Sequence edits to a minibinder against a Bacillaceae head-tail adaptor protein

The target was a head-tail adaptor protein from Bacillaceae, possibly a single domain of it. The binding site combined a small hydrophobic patch with several arginines, and the binder was an 82-residue helical minibinder. All structures and outcomes described here were computed, and none was measured in an assay.

Target sequence: MMYLRQGKSSVEIGELRTKIDICVEGTEIDRKNGIQKTVYNSILTTRAKVIGESGKAFLGADRELHQVRKRVFLRKRRNLQLTEKHFIRLEDGYVYKIYSLNEYDVMFNELLLQRIEQ

Starting binder sequence: SVEDYLKFFFKMIDSNDPGYAEEALDLLKEVGEMVQDNPEFQQVLMELKMLVMMMKSGDKEGKEKLAKILRKKVKELLKKNQ

In silico complex, binder last:
């Protein structure tokens, strides 16, 4: 019979094509003003399935900002539990905050990412 | 399950993409934690790491020959531990 499941197909190896970095927040001294600045240091580089989404976000009442969002399918790891303290750097060089983490199947989590303003 | 993890491992090996080497080793480490008290399994996991090294080095033919042997060992081992 026809398979009618929305979006619950397994992730295939060929779809894990995008290299990503899982990062944690750190600090460095900003040479310009001598104050600490936020940096994101990679703790793991891996491959994932990345699907680009875009949407609009408003920055205050009078502004519109295109918000870059991504859907990422990432293999579960027993020795690394992703939390709000983790960030994802993608091949575009931008760092993304994880705003949703959901179990997708036995091997994969689904992450919804939002680019942070730097 | 261990079986699901090892099926995924062999898919990475079959891809012949050395970019999966780190992921494949991580997955084997996770399997090792799942079968921590099984020395026969631990020995097979060490042999599976050789497939990853062959993939990294570009020894495609050697990798395929060894993978065939190790698939059979893994299948027998999974049956034995059901």
């Amino acid at each position: 019979m026809m398979y009618l499941r929305q979006g619950k197909s397994s992730v295939e190896i060929g779809e894990l094509r995008t290299k990503i970095d899982i990062c944690v927040e750190g600090t460095e001294i900003d040479r310009k003003n001598g104050i600490q600045k936020t940096v994101y240091n990679s703790i793991l580089t891996t491959r994932a399935k990345v699907i680009g989404e875009s949407g609009k976000a408003f920055l205050g009442a009078d502004r519109e900002l295109h918000q870059v969002r991504k859907r990422v399918f990432l293999r579960k790891r027993r020795n690394l539990q992703l939390t709000e303290k983790h960030f994802i750097r993608l091949e575009d060089g931008y760092v993304y905050k994880i705003y949703s983490l959901n179990e997708y199947d036995v091997m994969f989590n689904e992450l919804l990412l939002q680019r942070i303003e730097q | 399950s261990v079986e699901d993890y090892l099926k995924f491992f062999f898919k990475m090996i079959d891809s012949n993409d050395p970019g999966y080497a780190e992921e494949a080793l991580d997955l084997l480490k996770e399997v090792g934690e799942m079968v921590q008290d099984n020395p026969e399994f631990q020995q097979v996991l060490m042999e599976l790491k050789m497939l990853v090294m062959m993939m990294k080095s570009g020894d495609k033919e050697g990798k395929e020959k060894l993978a065939k042997i190790l698939r059979k060992k893994v299948k027998e081992l999974l049956k034995k531990n059901q």

On the target, Ile13, Leu16, Met107 and Phe108 formed the hydrophobic patch, while Arg17, Arg47, Arg75, Arg77 and Arg78 supplied positive charge. The binder faced this site with its first two helices and the loop between them. Each design was made from the current lead, initially the starting binder, and compared with it.

Design 1 changed aspartate 4 to isoleucine, phenylalanine 8 to lysine, glycine 19 to tyrosine and tyrosine 20 to glutamate. Its predicted interface was far worse than the current lead's, and it had no reliable pose. Binder residues 4 and 19 had only grazed the target. Binder Phe8, in helix 1, had packed against target Ile13, Leu16, Arg75, Met107 and Phe108, while binder Tyr20, in helix 2, had hydrogen-bonded to the Ile13 and Leu16 backbone. Replacing both rings with charges probably left the patch poorly covered.

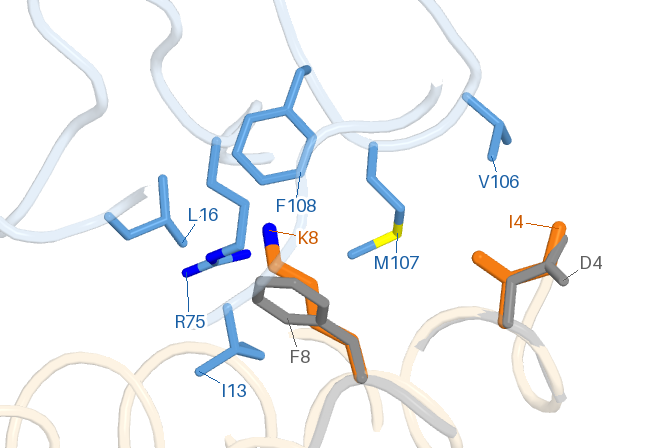
Phenylalanine 8 to lysine and aspartate 4 to isoleucine, overlaid on the earlier pose near target Ile13, Met107 and Phe108, with old side chains gray, new ones orange and target residues blue. Throughout, dashed lines are the polar contacts of just the one model drawn; the discussion ignores those that don't recur across predictions.

Design 2 changed phenylalanine 8 to asparagine and glutamate 23 to histidine. The computed verdict was a large loss, with no dependable placement. Binder Glu23, in helix 2, had formed salt bridges with target Arg75 and Arg77 and a hydrogen bond with Thr46. Histidine lacks that negative charge, and asparagine offers little hydrophobic surface, so either edit could have contributed.

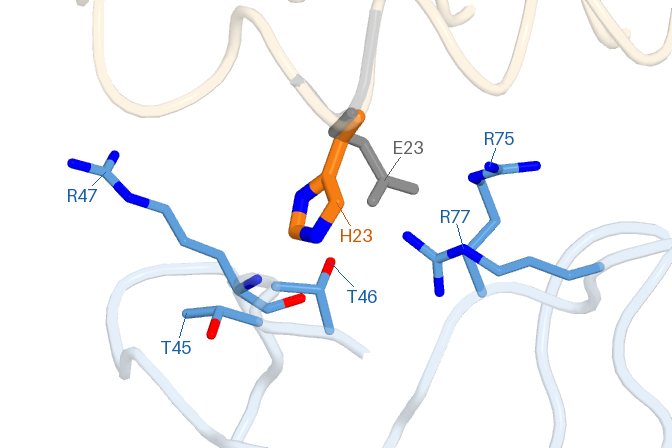
Glutamate 23 to histidine, overlaid on the earlier pose near target Thr46, Arg75 and Arg77.

Design 3 changed phenylalanine 8 to tyrosine and leucine 48 to serine. Binding was expected to be diminished, and the pose was uncertain. Tyrosine preserved the ring at position 8, and binder Leu48, in helix 3, had made no consistent contact with the target, so the contacts did not explain the result. Serine, which is small and less favorable in helices, may have weakened the binder's own fold.

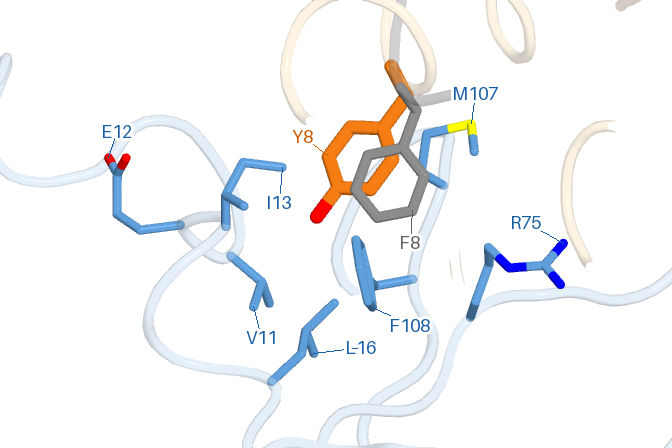
Phenylalanine 8 to tyrosine, with target Ile13, Leu16, Met107 and Phe108.

Design 4 changed phenylalanine 8 to tyrosine and glutamate 23 to tyrosine. The binder was predicted to hold the target far less firmly, with no settled position. As in design 2, binder position 23 lost the carboxylate that had paired with target Arg75 and Arg77. That was a plausible cause, although the edits were not separated.

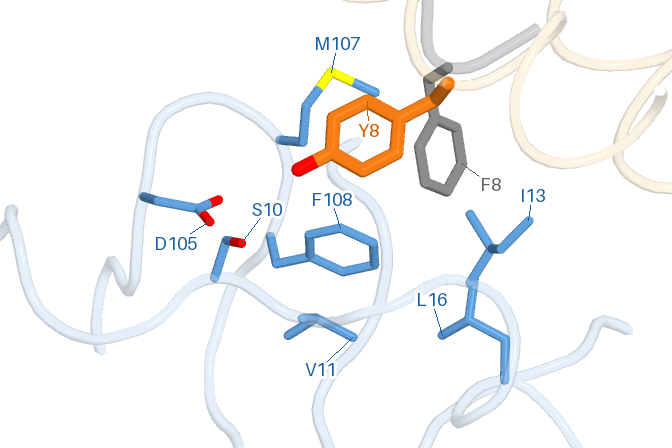
Phenylalanine 8 to tyrosine, with target Ile13, Asp105, Met107 and Phe108.

Design 5 changed phenylalanine 8 to leucine and glutamate 30 to methionine. The predicted result was severe impairment, without a credible pose. Binder Glu30, farther along helix 2, had formed a salt bridge with target Arg75 and hydrogen-bonded to the backbone of Arg78. Methionine cannot form the salt bridge, and leucine may have filled the hydrophobic patch less completely than a ring.

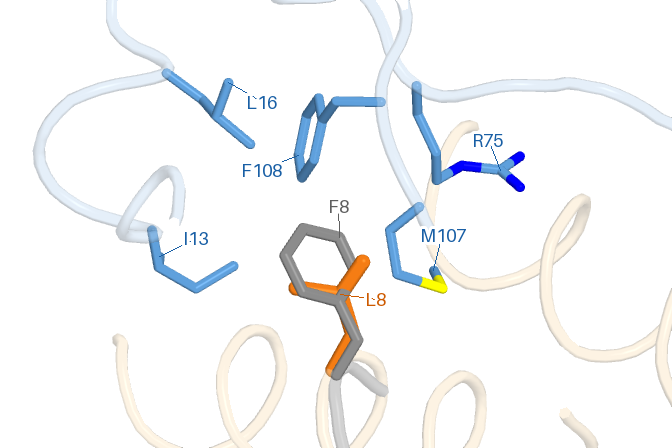
Phenylalanine 8 to leucine, overlaid on the earlier pose near target Ile13, Arg75 and Phe108.

Design 6 changed phenylalanine 8 to valine, methionine 12 to tryptophan, tyrosine 20 to phenylalanine and glutamate 30 to tryptophan. It ranked far below the current lead for predicted binding and could not be placed reliably. The edits shrank binder residue 8, enlarged a residue that had rested on target Ile13, and removed both the Tyr20 hydroxyl and the Glu30 charge. Hydrophobic bulk apparently did not compensate for those polar groups and the lost ring.

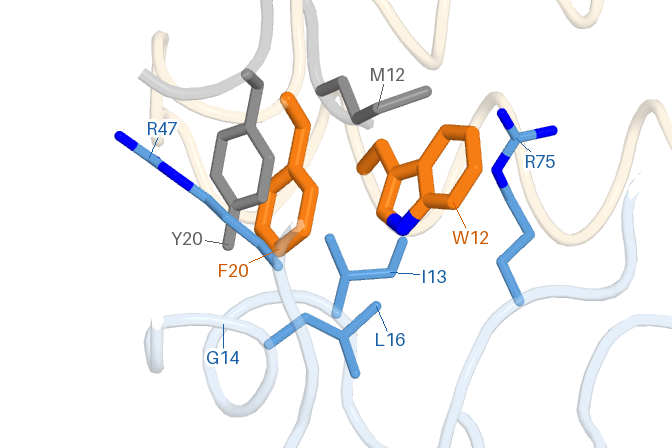
Tyrosine 20 to phenylalanine and methionine 12 to tryptophan, with target Ile13, Leu16 and Arg47.

Design 7 changed lysine 7 to aspartate, phenylalanine 8 to tyrosine, glycine 19 to isoleucine and glutamate 23 to aspartate. Its predicted interface was better, and it became the current lead. Binder Ile19 packed against target Arg17 and Arg47, where glycine had offered no side chain. Binder Asp23 kept the salt bridges to target Arg75 and Arg77 but not the hydrogen bond to Thr46, and binder Tyr8 kept the phenylalanine's contacts except that with target Leu16. Binder Asp17, in the loop, switched its salt bridge from target Arg47 to Arg17, and binder Tyr20 stopped packing on Arg47.

Binder residue 7 had no consistent target contact before or after, though its charge reversal may have suited the arginine-rich site. No single edit could be credited. Tyr8 was evidently tolerated here, which cast suspicion on its companion edits in designs 3 and 4.

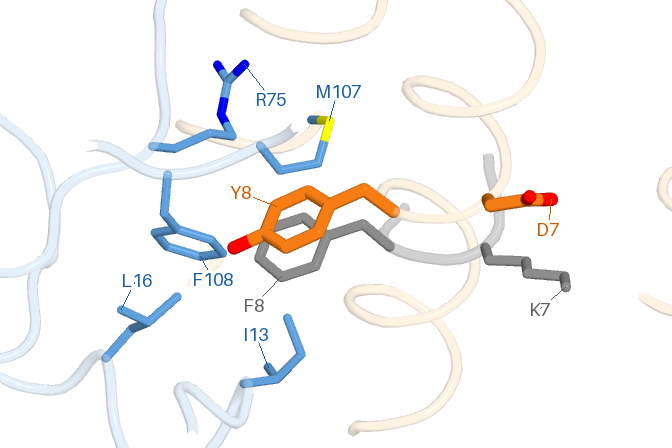
Phenylalanine 8 to tyrosine and lysine 7 to aspartate, with target Ile13, Arg75, Met107 and Phe108.

Design 8 changed serine 15 to histidine and valine 74 to alanine. The computed verdict was a gain, and both edits were carried forward. At the end of binder helix 1, Ser15 had only brushed target Ile13, whereas His15 packed against it, and binder Met12 also picked up packing there. Fuller enclosure of this isoleucine was a plausible reason. Binder position 74, in helix 4, made no lasting contact in either form, and its share was unknown.

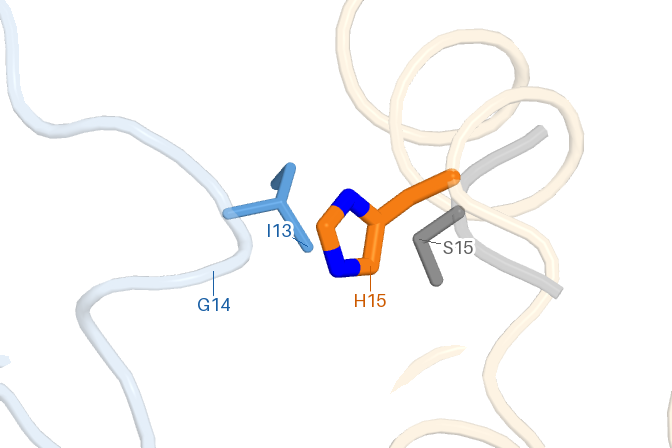
Serine 15 to histidine, with target Ile13 and Gly14.

Design 9 changed aspartate 17 to leucine, isoleucine 19 to valine, tyrosine 20 to glutamate and leucine 27 to isoleucine. Binding was expected to be greatly diminished, and no reliable pose emerged. The edits at binder positions 19 and 27, which had packed on target Arg47 and Arg75 respectively, were conservative. More likely causes were the loss of the charge that paired with target Arg17 and of the tyrosine that lay against target Ile13 and Leu16.

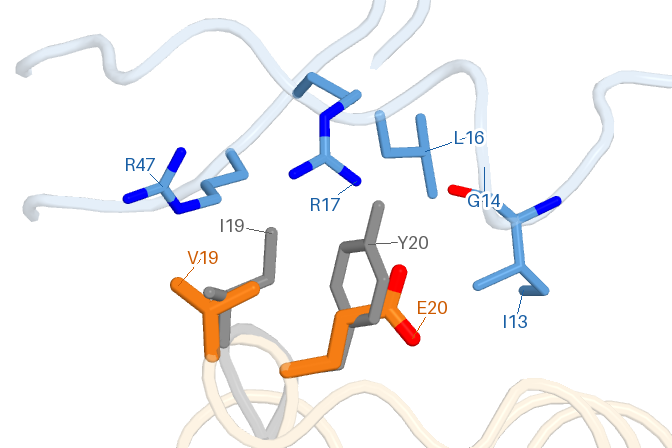
Tyrosine 20 to glutamate and isoleucine 19 to valine, overlaid on the earlier pose near target Ile13, Leu16 and Arg47.

Design 10 changed leucine 27 to glutamine and methionine 34 to glutamate. The binder was predicted to hold the target much less firmly, and its position was unresolved. Binder Leu27 and Met34, both in helix 2, had packed on target Arg75 and Arg78 respectively. Arginine has a hydrocarbon stem beneath its charged tip, and polar replacements may have covered those stems poorly.

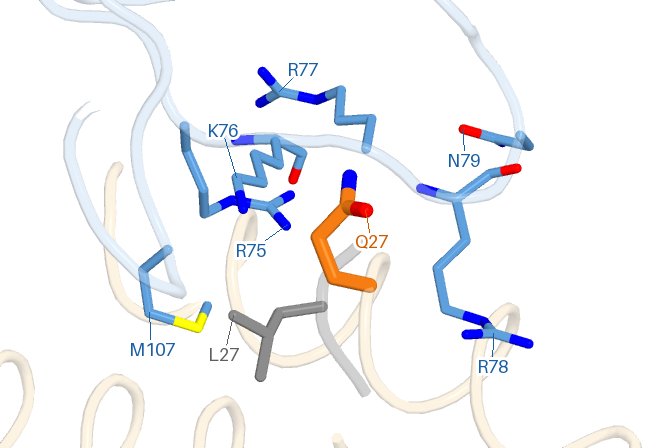
Leucine 27 to glutamine, overlaid on the earlier pose near target Arg75, Arg77 and Arg78.

Design 11 changed leucine 27 to aspartate and methionine 34 to glutamine. The prediction was severe impairment, again without a trustworthy pose. The same two hydrophobic side chains were removed, with the acid now at the position facing target Arg75. Together, designs 10 and 11 suggested that added negative charge could not substitute for nonpolar packing at this pair of positions.

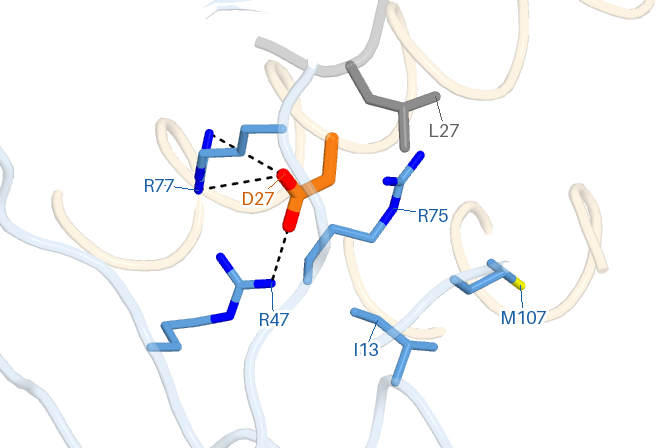
Leucine 27 to aspartate, with target Arg75, Arg77 and Met107.

Design 12 changed lysine 11 to tyrosine and aspartate 17 to glutamate. It ranked far below the current lead for predicted binding, with no dependable placement. Binder Lys11, in helix 1, had packed on target Ile13, and binder Asp17 had paired with target Arg17. The contacts did not readily explain the loss, since tyrosine can pack and glutamate keeps the charge. The ring may have crowded Ile13, or the loop may have needed the shorter acid.

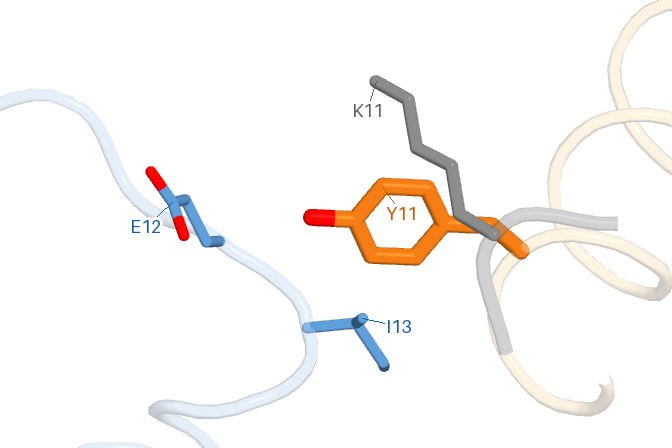
Lysine 11 to tyrosine, with target Glu12 and Ile13.

Design 13 changed tyrosine 5 to glutamine, tyrosine 8 to leucine, isoleucine 19 to tryptophan and aspartate 23 to tryptophan. Its predicted interface was far worse, and its pose was uncertain. Binder Tyr5, in helix 1, had packed on target Arg78 and Met107, and binder Ile19 on target Arg47. Loss of the ring at position 8 and of the acid at position 23 had each accompanied earlier declines, and the two tryptophans may also have crowded the target's arginines.

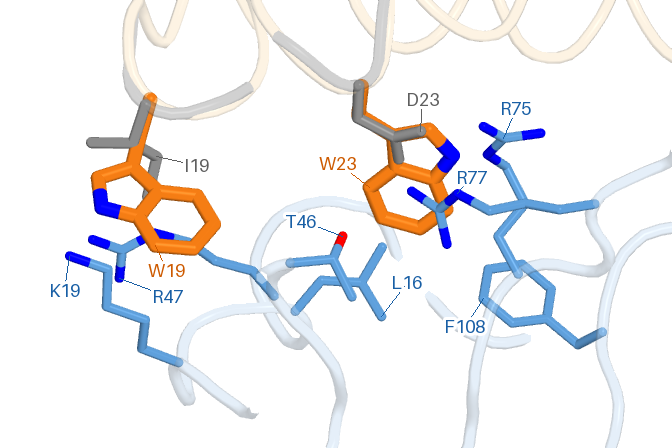
Aspartate 23 to tryptophan and isoleucine 19 to tryptophan, overlaid on the earlier pose near target Thr46, Arg47 and Arg77.

Design 14 changed tyrosine 5 to leucine and leucine 27 to valine. The computed verdict was a gain, making it the current lead. Binder Leu5 only skimmed target Arg75 and Met107, while binder Val27 still packed on Arg75. Binder Asp23 gave up its contacts with target Arg75 but hydrogen-bonded to and packed on Thr46, and binder Tyr20 regained packing on target Arg47. The smaller side chains may have let helix 2 settle closer to the target strand carrying Thr46 and Arg47.

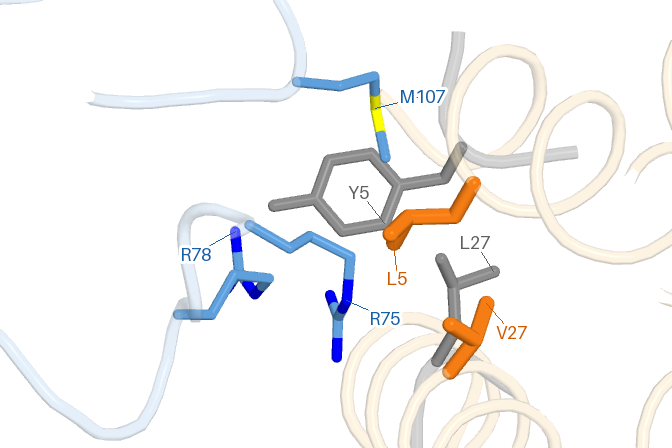
Tyrosine 5 to leucine and leucine 27 to valine, with target Arg75, Arg78 and Met107.

Design 15 changed leucine 5 to phenylalanine and tyrosine 20 to arginine. Binding was expected to be greatly diminished, with no reliable pose. Binder Leu5 had been peripheral, whereas binder Tyr20 had hydrogen-bonded to the target backbone and packed on Ile13, Leu16 and Arg47. Losing that tyrosine was the likelier cause, perhaps aggravated by a positive charge beside target Arg47.

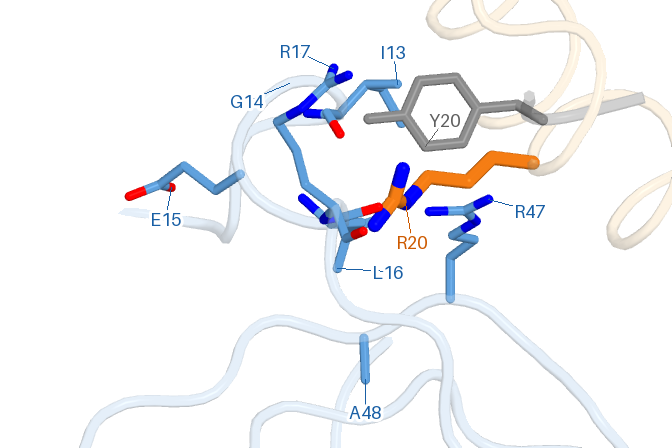
Tyrosine 20 to arginine, overlaid on the earlier pose near target Ile13, Leu16 and Arg47.

Design 16 changed tyrosine 8 to phenylalanine and valine 27 to methionine. The binder was predicted to hold the target about as firmly, and the current lead was retained. Binder Phe8 kept the tyrosine's contacts and added target Leu16, while binder Met27 packed on target Arg75 as valine had. Unless the edits offset each other, the hydroxyl at position 8 mattered little, and position 27 accepted nonpolar side chains of different lengths.

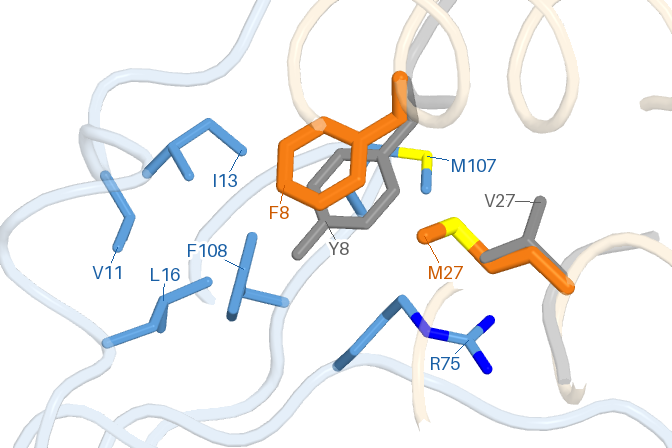
Tyrosine 8 to phenylalanine and valine 27 to methionine, with target Leu16, Arg75 and Phe108.

The best design overall was design 14, which also carried the edits of designs 7 and 8. It was predicted to bind far better than the starting binder, and its interface was modelled with confidence.

Final binder sequence: SVEDLLDYFFKMIDHNDPIYAEDALDVLKEVGEMVQDNPEFQQVLMELKMLVMMMKSGDKEGKEKLAKILRKKAKELLKKNQ

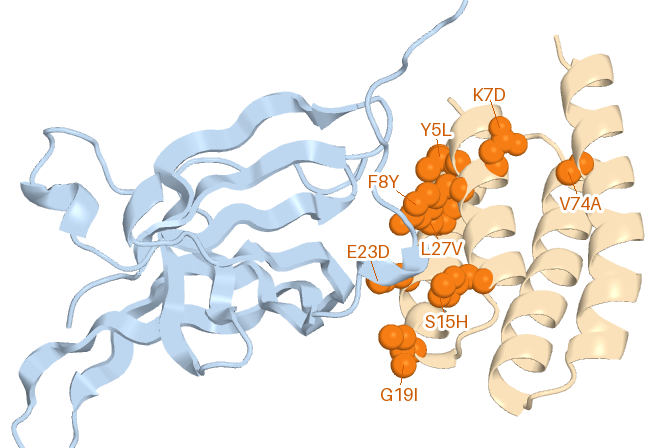
The final complex, with the target pale blue, the binder pale orange and side chains that differ from the start shown as orange spheres.

Against this target, the predictions favored a binder that covered the hydrophobic patch with rings. Binder position 8 suited tyrosine or phenylalanine against target Ile13, Arg75, Met107 and Phe108. Position 20 favored tyrosine, which combined packing with hydrogen bonds to the target backbone at Ile13 and Leu16. Binder Lys11, Met12 and His15 completed the enclosure of target Ile13.

The target's arginines favored both acids and nonpolar packing. Binder Asp17 paired with target Arg17, binder Asp23 and Asp26 with target Arg77, and binder Glu30 with target Arg75. Binder Ile19, Val27 and Met34 lay against target Arg47, Arg75 and Arg78 respectively, while position 5 did not require a ring. The predictions disfavored designs with a nonaromatic residue at position 8, a replacement for Tyr20 or Asp17, no acid at position 23 or 30, or polar residues at both 27 and 34. Every design combined edits, so these preferences remain inferences from groups of changes.